# Mutating a nanobody against RNA 2',3'-cyclic phosphodiesterase

The target is RNA 2',3'-cyclic phosphodiesterase from the TACK group: MREEVLRVFIAIEIKDQDVLRNLIRIRDLIASSGADVKPVEDENIHLTLRFIGEVPVSVVEEVCNVLANLKHSRFEMHVKGVGVFPTIHRPRVVWAGIAEGSSELIELHNMVERELHRLRVPADREEFTPHITLLRVKSGKGVDKLVKLIEEFKDADFGATPVERIVLKKSTLTPRGPIYTDMCYKSLD

The starting nanobody, numbered sequentially like the target: QVQLQESGGGLVQPGGSLTLSCAASGYDSSEYDMGWFRQAPGKENEGVAAISDSGRLTTYADSVKGRFTISRDNAKDTVYLRMNSLKPEDTAIYYCASLVDEERYYRSDDYWGQGTQVTVSS

Computed backbone of the complex, before any changes:
Amino acid sequence: MREEVLRVFIAIEIKDQDVLRNLIRIRDLIASSGADVKPVEDENIHLTLRFIGEVPVSVVEEVCNVLANLKHSRFEMHVKGVGVFPTIHRPRVVWAGIAEGSSELIELHNMVERELHRLRVPADREEFTPHITLLRVKSGKGVDKLVKLIEEFKDADFGATPVERIVLKKSTLTPRGPIYTDMCYKSLD
Amino acid sequence: QVQLQESGGGLVQPGGSLTLSCAASGYDSSEYDMGWFRQAPGKENEGVAAISDSGRLTTYADSVKGRFTISRDNAKDTVYLRMNSLKPEDTAIYYCASLVDEERYYRSDDYWGQGTQVTVSS
Repeated sequence: MREEVLRVFIAIEIKDQDVLRNLIRIRDLIASSGADVKPVEDENIHLTLRFIGEVPVSVVEEVCNVLANLKHSRFEMHVKGVGVFPTIHRPRVVWAGIAEGSSELIELHNMVERELHRLRVPADREEFTPHITLLRVKSGKGVDKLVKLIEEFKDADFGATPVERIVLKKSTLTPRGPIYTDMCYKSLD
Repeated sequence: QVQLQESGGGLVQPGGSLTLSCAASGYDSSEYDMGWFRQAPGKENEGVAAISDSGRLTTYADSVKGRFTISRDNAKDTVYLRMNSLKPEDTAIYYCASLVDEERYYRSDDYWGQGTQVTVSS
């Protein structure tokens, strides 16, 4: 009998309310460009540490055990800058960057990646660049003004926020966008 | 170039069944979560059902749960909506569309079909 699957990812939540408010404000200003965009909903703003995808529930339980055994100190991440994937000439994702704290995030990502490899989760084909997605670009409409706003905010400082835990999230697909729920978490030391 | 084409709409009596199809061309639809939407006269566009790129995860609006089934055949780049126990309030133009994926940024394009009319009437 085929086991139920869930779509899951490992995330860091944005806990500092001033940082979250700044992310929302800048997201909305950039979204006001007239470009065809999908802003990330307020409650969904986060930093993805590792997208996993669809896995059986038994694998979700194993990932939770892996997270429970991870050891890493708490740290602070300084959210700064606005960037784009893949390039400013073909913008698809607009994001807030991480200055101080990037090394620690990369460390956490690599620790998680090694453990997921042992669970036979396929390797992440994308290089990990710490970022917080603000919005996605759905077409080329209005992109010139969007690019100007991105450049205006390229050095924006959103503030510093603590990284105190990592969370396994379930992504529930809906026609209007995903709903995230917590599966398990690990408090950092 | 990129096209989503709905078909299978029509006139049906209450309690009847229809199956809508959405054929994609010009891109690899198997890389996208897909959805069905509907718009009745004078009403806002409503999400009806969604299906993951693999076909393994589905969700439904409460108003159609238990009556409608979304499925896909990625070899044919086609998404289906099987509609059973149709009611007059299901009367609408039905659209298929690609869904924006907040975690996989290459899948943010917003492709929509032209729509197919479903009319449920005695």

All structures and outcomes here are computed, and none has been confirmed by experiment.

## Variant 1

With methionine in place of Glu102 and isoleucine in place of Tyr105, both in CDR3, predicted binding surpasses that of the starting nanobody. Met102 trades a salt bridge to the target's Lys38 for packing against Lys38 and Val40, suggesting that this site accepts a flexible nonpolar chain. Ile105 stays against the target's Phe85. Neither mutation is isolated, and both enter the template, the best design so far.

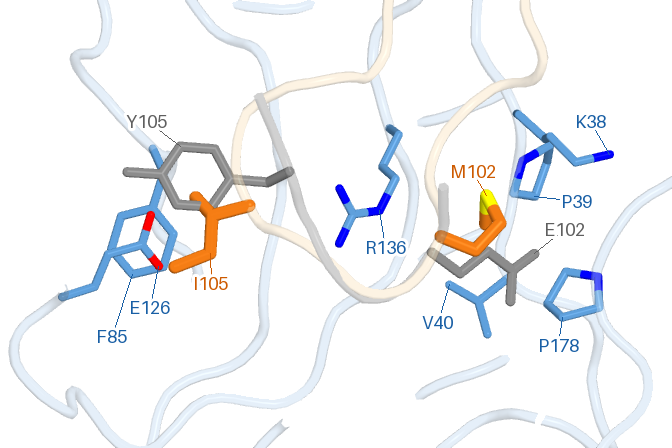
Methionine in place of Glu102 and isoleucine in place of Tyr105, with old side chains gray, new ones orange and target residues, including Lys38, Val40 and Phe85, blue. Throughout, dashed lines are the polar contacts of just the one model drawn; the discussion ignores those that don't recur across predictions.

## Variant 2

After placing glutamate at Ser54 and lysine at Glu103, predicted binding is far worse than the template's. Ser54 loses its hydrogen bond to the target's Glu54, Glu103 loses its salt bridge to the target's Arg7, and the nanobody docks differently. Each new charge matches that of its former partner, so repulsion is plausible.

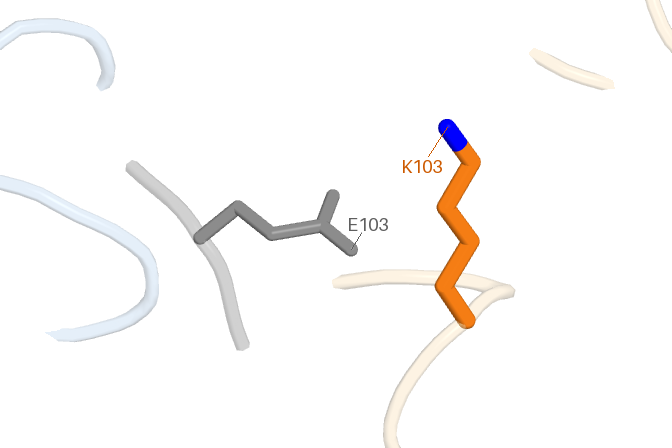
Lysine in place of Glu103, with the old binder overlaid on the new pose and no target residue near enough to draw.

## Variant 3

With serine in place of Asp33 and glutamate in place of Leu57, predicted affinity decreases sharply. No reliable complex emerges. In the template, Asp33 of CDR1 pairs with the target's Arg7, while Leu57 of CDR2 lies against its Val5, Arg7 and Glu54. Removing the salt bridge or charging that nonpolar contact could be responsible.

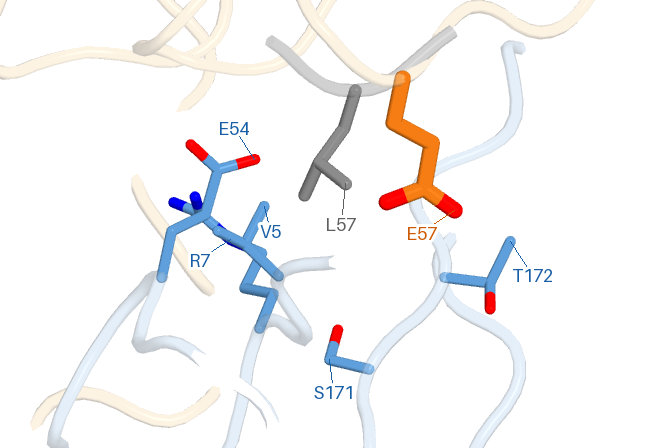
Glutamate in place of Leu57, beside target Val5, Arg7 and Glu54.

## Variant 4

With asparagine in place of Arg104, lysine in place of Tyr106 and valine in place of Ser108, modelled affinity goes down steeply. Position 104 leaves the target's Phe51, and position 106 leaves its Phe85 and Pro86. Valine, lacking a hydroxyl, drops serine's hydrogen bond to the target's Val137 backbone. The nanobody's Glu103 also loses its salt bridge.

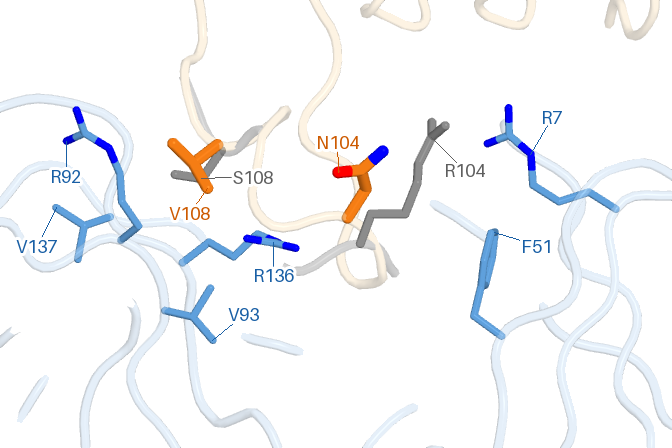
Valine in place of Ser108 and asparagine in place of Arg104, with target Phe51, Arg92 and Val137.

## Variant 5

Glycine in place of Arg104 and threonine in place of Tyr106 are predicted to impair binding severely. Their contacts with the target's Phe51, Phe85 and Pro86 disappear, and the pose shifts, pulling the nanobody's Ala50 and Leu99 off target Pro175. Glycine may also make CDR3 too flexible.

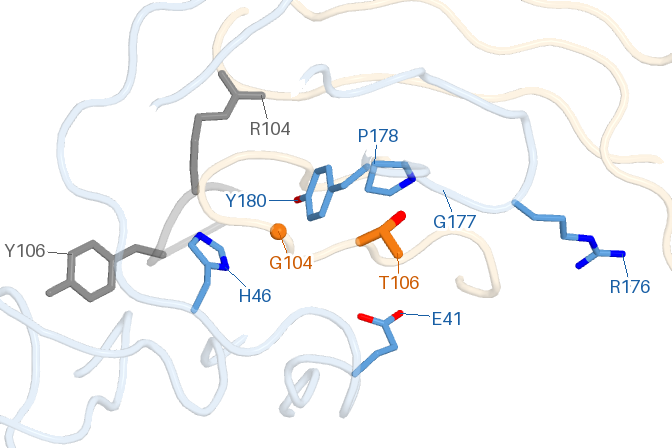
Glycine in place of Arg104 and threonine in place of Tyr106, with the old binder overlaid on the new pose, near target His46 and Tyr180.

## Variant 6

Serine in place of both Asp53 and Thr59 gives a predicted loss in affinity. Position 53 gives up its salt bridge to the target's Arg7. Ser59 still hydrogen-bonds to the target's Leu173 backbone but no longer packs against that residue, presumably for want of threonine's methyl group.

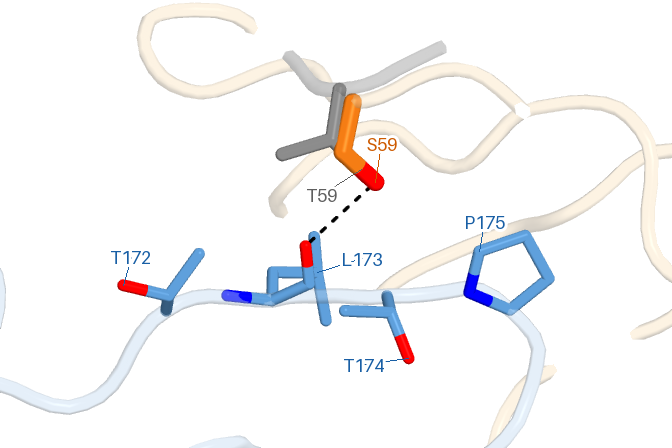
Serine in place of Thr59, beside target Leu173.

## Variant 7

With lysine in place of Met102 and glutamine in place of Glu103, predicted binding trails the template's by a wide margin. Lys102 pairs with the target's Glu41 but abandons methionine's packing. Gln103 hydrogen-bonds to the target's His46, Thr48 and Tyr180 but cannot form a salt bridge with its Arg7. The new bonds apparently fail to compensate.

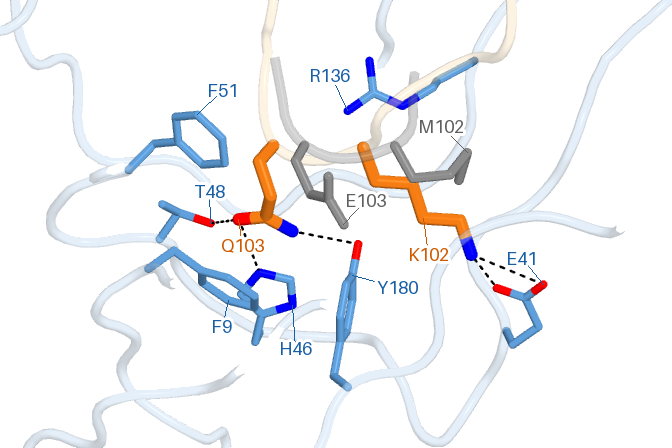
Glutamine in place of Glu103 and lysine in place of Met102, with target Glu41, His46, Thr48 and Tyr180.

## Variant 8

After placing asparagine at Asp33, glutamine at Ser52 and threonine at Tyr106, predicted binding is much worse than the template's. The pose is uncertain, so only the old contacts offer clues. Asparagine removes the charge that pairs with target Arg7, glutamine may crowd serine's hydrogen-bond partner, target Glu54, and threonine removes the ring resting against target Phe85.

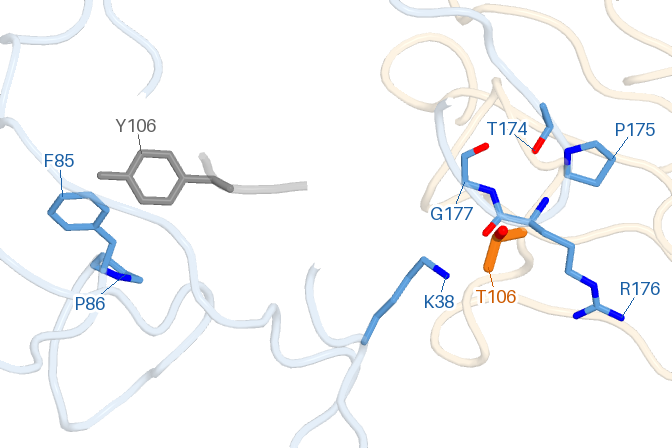
Threonine in place of Tyr106, overlaid on the template's pose near target Phe85 and Pro86.

## Variant 9

With threonine in place of Ser54 and aspartate in place of Ser108, predicted affinity decreases. Thr54 preserves the hydrogen bond to the target's Glu54. Asp108 loses the one to the target's Val137 backbone and only grazes its Arg92, making this mutation the likelier cause.

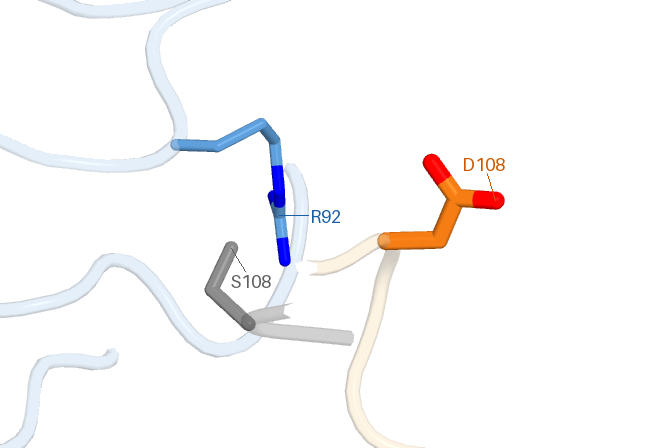
Aspartate in place of Ser108, near target Arg92, with the old binder overlaid on the new pose.

## Variant 10

With glutamate in place of Arg56, lysine in place of Glu103 and tyrosine in place of Ser108, modelled affinity goes down sharply. No dependable pose is found. The charge reversals would turn salt bridges with the target's Glu54 and Arg7 into repulsions, and tyrosine may be too bulky for serine's site.

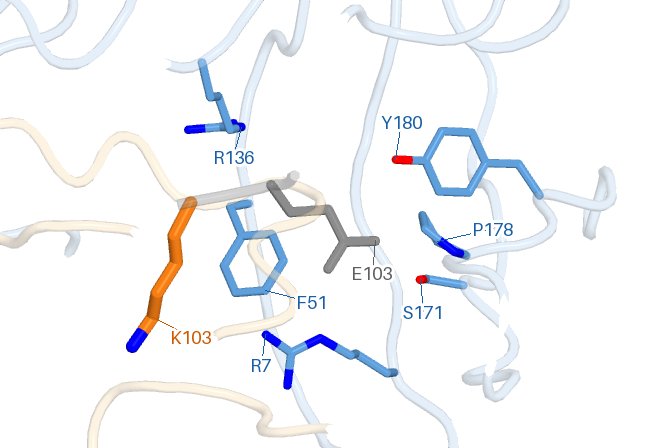
Lysine in place of Glu103, with target Arg7, Phe51 and Ser171.

## Variant 11

Alanine in place of Asp53, serine in place of Thr59 and arginine in place of Ser108 appear to impair binding in the model. Ala53 scarcely reaches the target's Arg7, Ser59 again loses the packing against its Leu173, and Arg108 finds no lasting partner. Any of these losses could contribute.

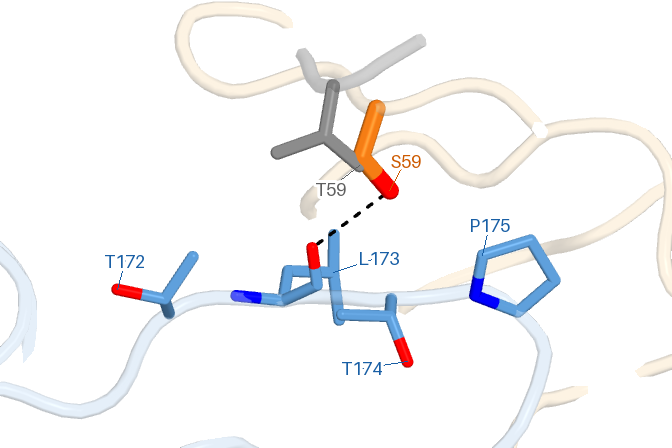
Serine in place of Thr59, alongside target Thr172 to Pro175.

## Variant 12

Arginine in place of Asp53, lysine in place of Tyr106 and glutamate in place of Asp109 give a predicted gain in affinity. The longer Glu109 keeps the salt bridge to the target's Arg92 and also reaches its Lys138, while the nanobody's Arg104 gains a salt bridge to target Asp124.

The other contacts do not explain the gain: Arg53 sits near the like-charged target Arg7, and Lys106 has no stable partner. Still, Asp53 and Tyr106 are dispensable in this combination, which points to their companion mutations as possible causes of the earlier losses. All three mutations join the template.

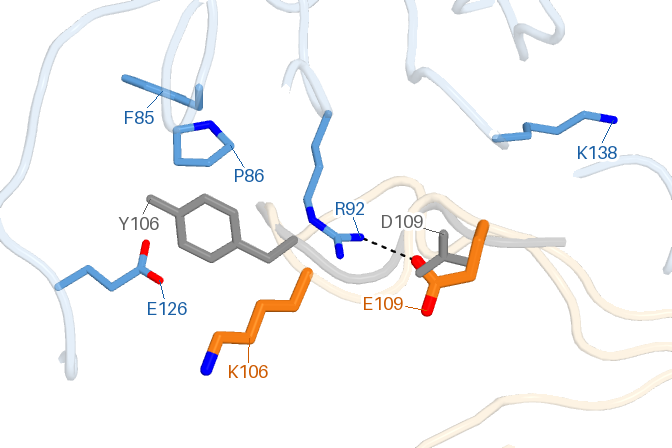
Glutamate in place of Asp109 and lysine in place of Tyr106, with target Phe85, Arg92 and Lys138.

## Variant 13

With tryptophan in place of Met102 and serine in place of Asp110, predicted binding trails that of the new template. Tryptophan keeps methionine's partners, but Ser110 cannot form aspartate's salt bridge to the target's Lys138. The nanobody's Arg104 also parts from target Asp124. These lost charge pairs may outweigh any benefit of a larger side chain.

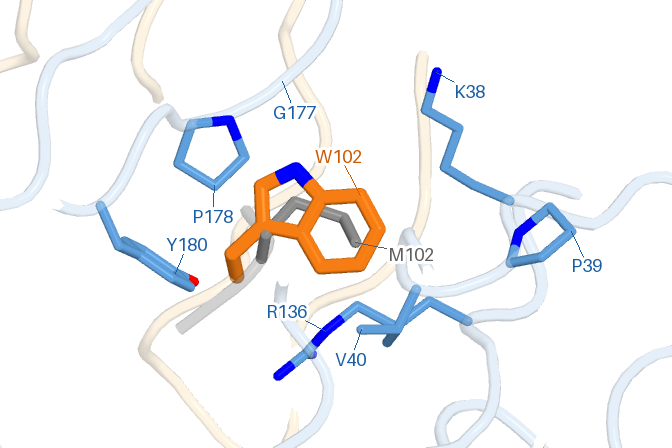
Tryptophan in place of Met102, among target Lys38, Val40, Arg136 and Pro178.

## Variant 14

After placing tyrosine at Ser54, isoleucine at Val100 and phenylalanine at Ser108, predicted binding is far worse than the template's. Ile100 retains valine's contacts, whereas the aromatic residues forfeit the serines' hydrogen bonds to the target's Glu54 and Val137. The nanobody's Arg104 and Glu109 also lose their salt bridges, perhaps because the rings displace the loops.

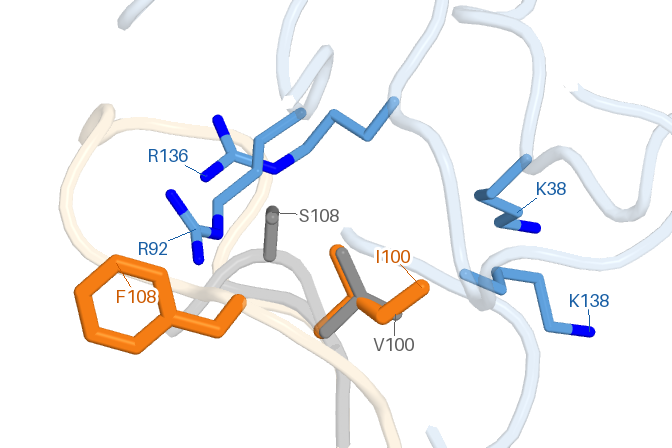
Phenylalanine in place of Ser108 and isoleucine in place of Val100, with the old binder overlaid on the new pose, near target Lys38, Arg92 and Lys138.

## Variant 15

With alanine in place of Met102, glutamine in place of Arg104 and tryptophan in place of Ser108, predicted affinity decreases greatly. Ala102 loses the packing around target Val40, and Gln104 the salt bridge to target Asp124. Trp108 settles against the target's Pro86, Arg92 and Val93, but this apparently cannot offset those losses and serine's missing hydrogen bond.

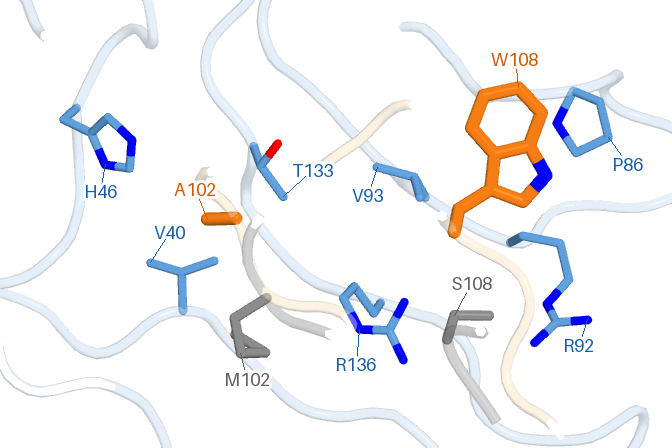
Alanine in place of Met102 and tryptophan in place of Ser108, with target Val40, Pro86, Arg92 and Val93.

## Variant 16

With aspartate in place of Val100, tyrosine in place of Arg104 and alanine in place of Ser108, modelled affinity goes down. Asp100 turns valine's packing into salt bridges with the target's Lys38, Arg136 and Lys138. However, the pose shifts, Tyr104 trades target Phe51 and Asp124 for Arg125, and Ala108 loses serine's hydrogen bond. Local charge matching seems insufficient when other contacts slip.

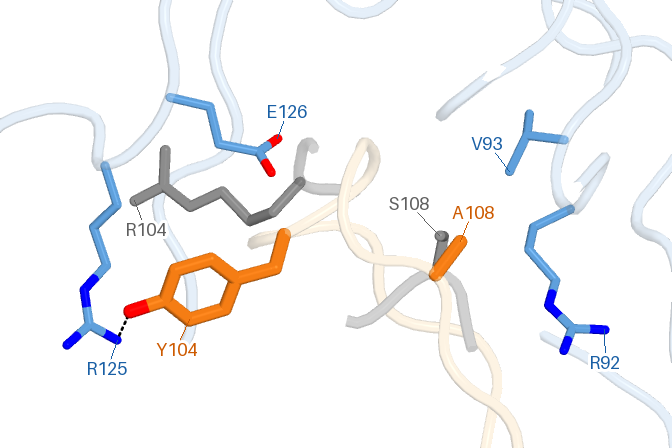
Tyrosine in place of Arg104 and alanine in place of Ser108, with the old binder overlaid on the new pose, near target Arg92 and Arg125.

## Variant 17

Glutamate in place of Asp33, proline in place of Ser52 and serine in place of Asp101 are predicted to impair binding heavily. Glu33 keeps the salt bridge to target Arg7. Pro52 cannot donate a hydrogen bond to target Glu54, and the nanobody's Arg56 loses that partner too, hinting at a distorted CDR2. Ser101 swaps a backbone hydrogen bond with target Arg136 for a hydrogen bond to its Arg7.

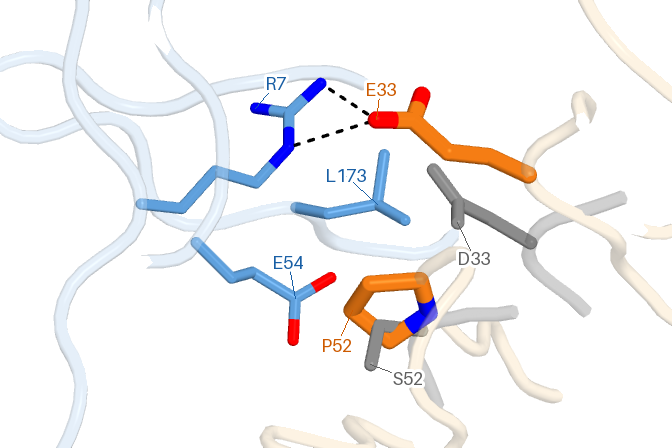
Glutamate in place of Asp33 and proline in place of Ser52, with target Arg7, Glu54 and Leu173.

## Variant 18

Tyrosine in place of Arg56, histidine in place of Leu99 and glutamine in place of Glu103 give a large predicted loss in affinity. The model cannot place this variant reliably. It lacks the charges that pair with the target's Glu54 and Arg7, and polar histidine may suit the target's Leu173 and Pro175 less well than leucine does.

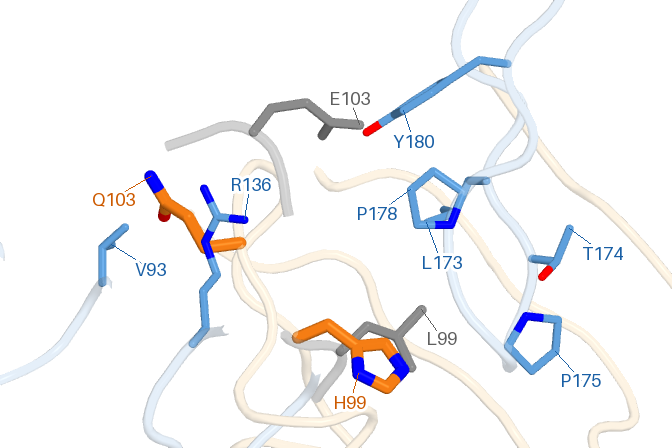
Glutamine in place of Glu103 and histidine in place of Leu99, overlaid on the template's pose near target Leu173, Pro175 and Tyr180.

## What the target wants from a binder

Variant 12 is the best design, with a confidently modelled interface and predicted binding far better than the starting nanobody's: QVQLQESGGGLVQPGGSLTLSCAASGYDSSEYDMGWFRQAPGKENEGVAAISRSGRLTTYADSVKGRFTISRDNAKDTVYLRMNSLKPEDTAIYYCASLVDMERIKRSEDYWGQGTQVTVSS

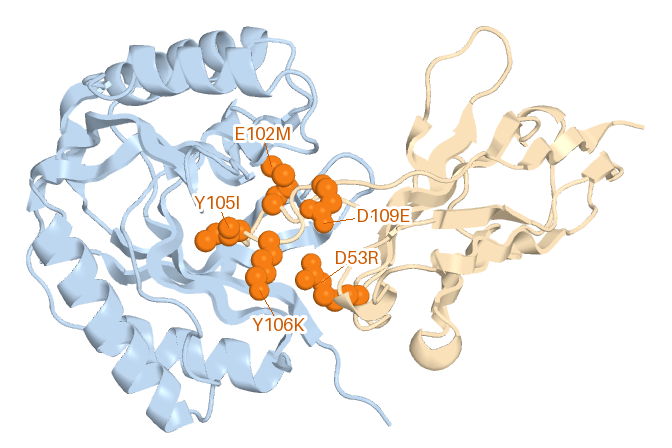
The final complex, with the target pale blue, the binder pale orange and side chains that differ from the start as orange spheres.

Because mutations always come in groups, preferences at single positions are inferences. The predictions favor acidic binder residues at 33 and 103 for the target's Arg7, at 109 for its Arg92 and at 110 for its Lys138. They also favor binder arginines at 56, facing target Glu54, and at 104, reaching target Phe51 and Asp124.

Small hydroxyl side chains suit binder positions 52 and 54, which hydrogen-bond to target Glu54, and 108, which bonds to the target's Val137 backbone. Nonpolar contact comes from the binder's Phe37, Ala50, Thr59 and Leu99 around target Leu173 and Pro175, Leu57 against target Val5, Val100 and Met102 by target Lys38, and Ile105 against target Phe85.

The predictions argue against neutralizing or reversing those paired charges, enlarging the serines, or trimming Thr59 and Met102. Binder positions 53 and 106 appear to leave more room for change.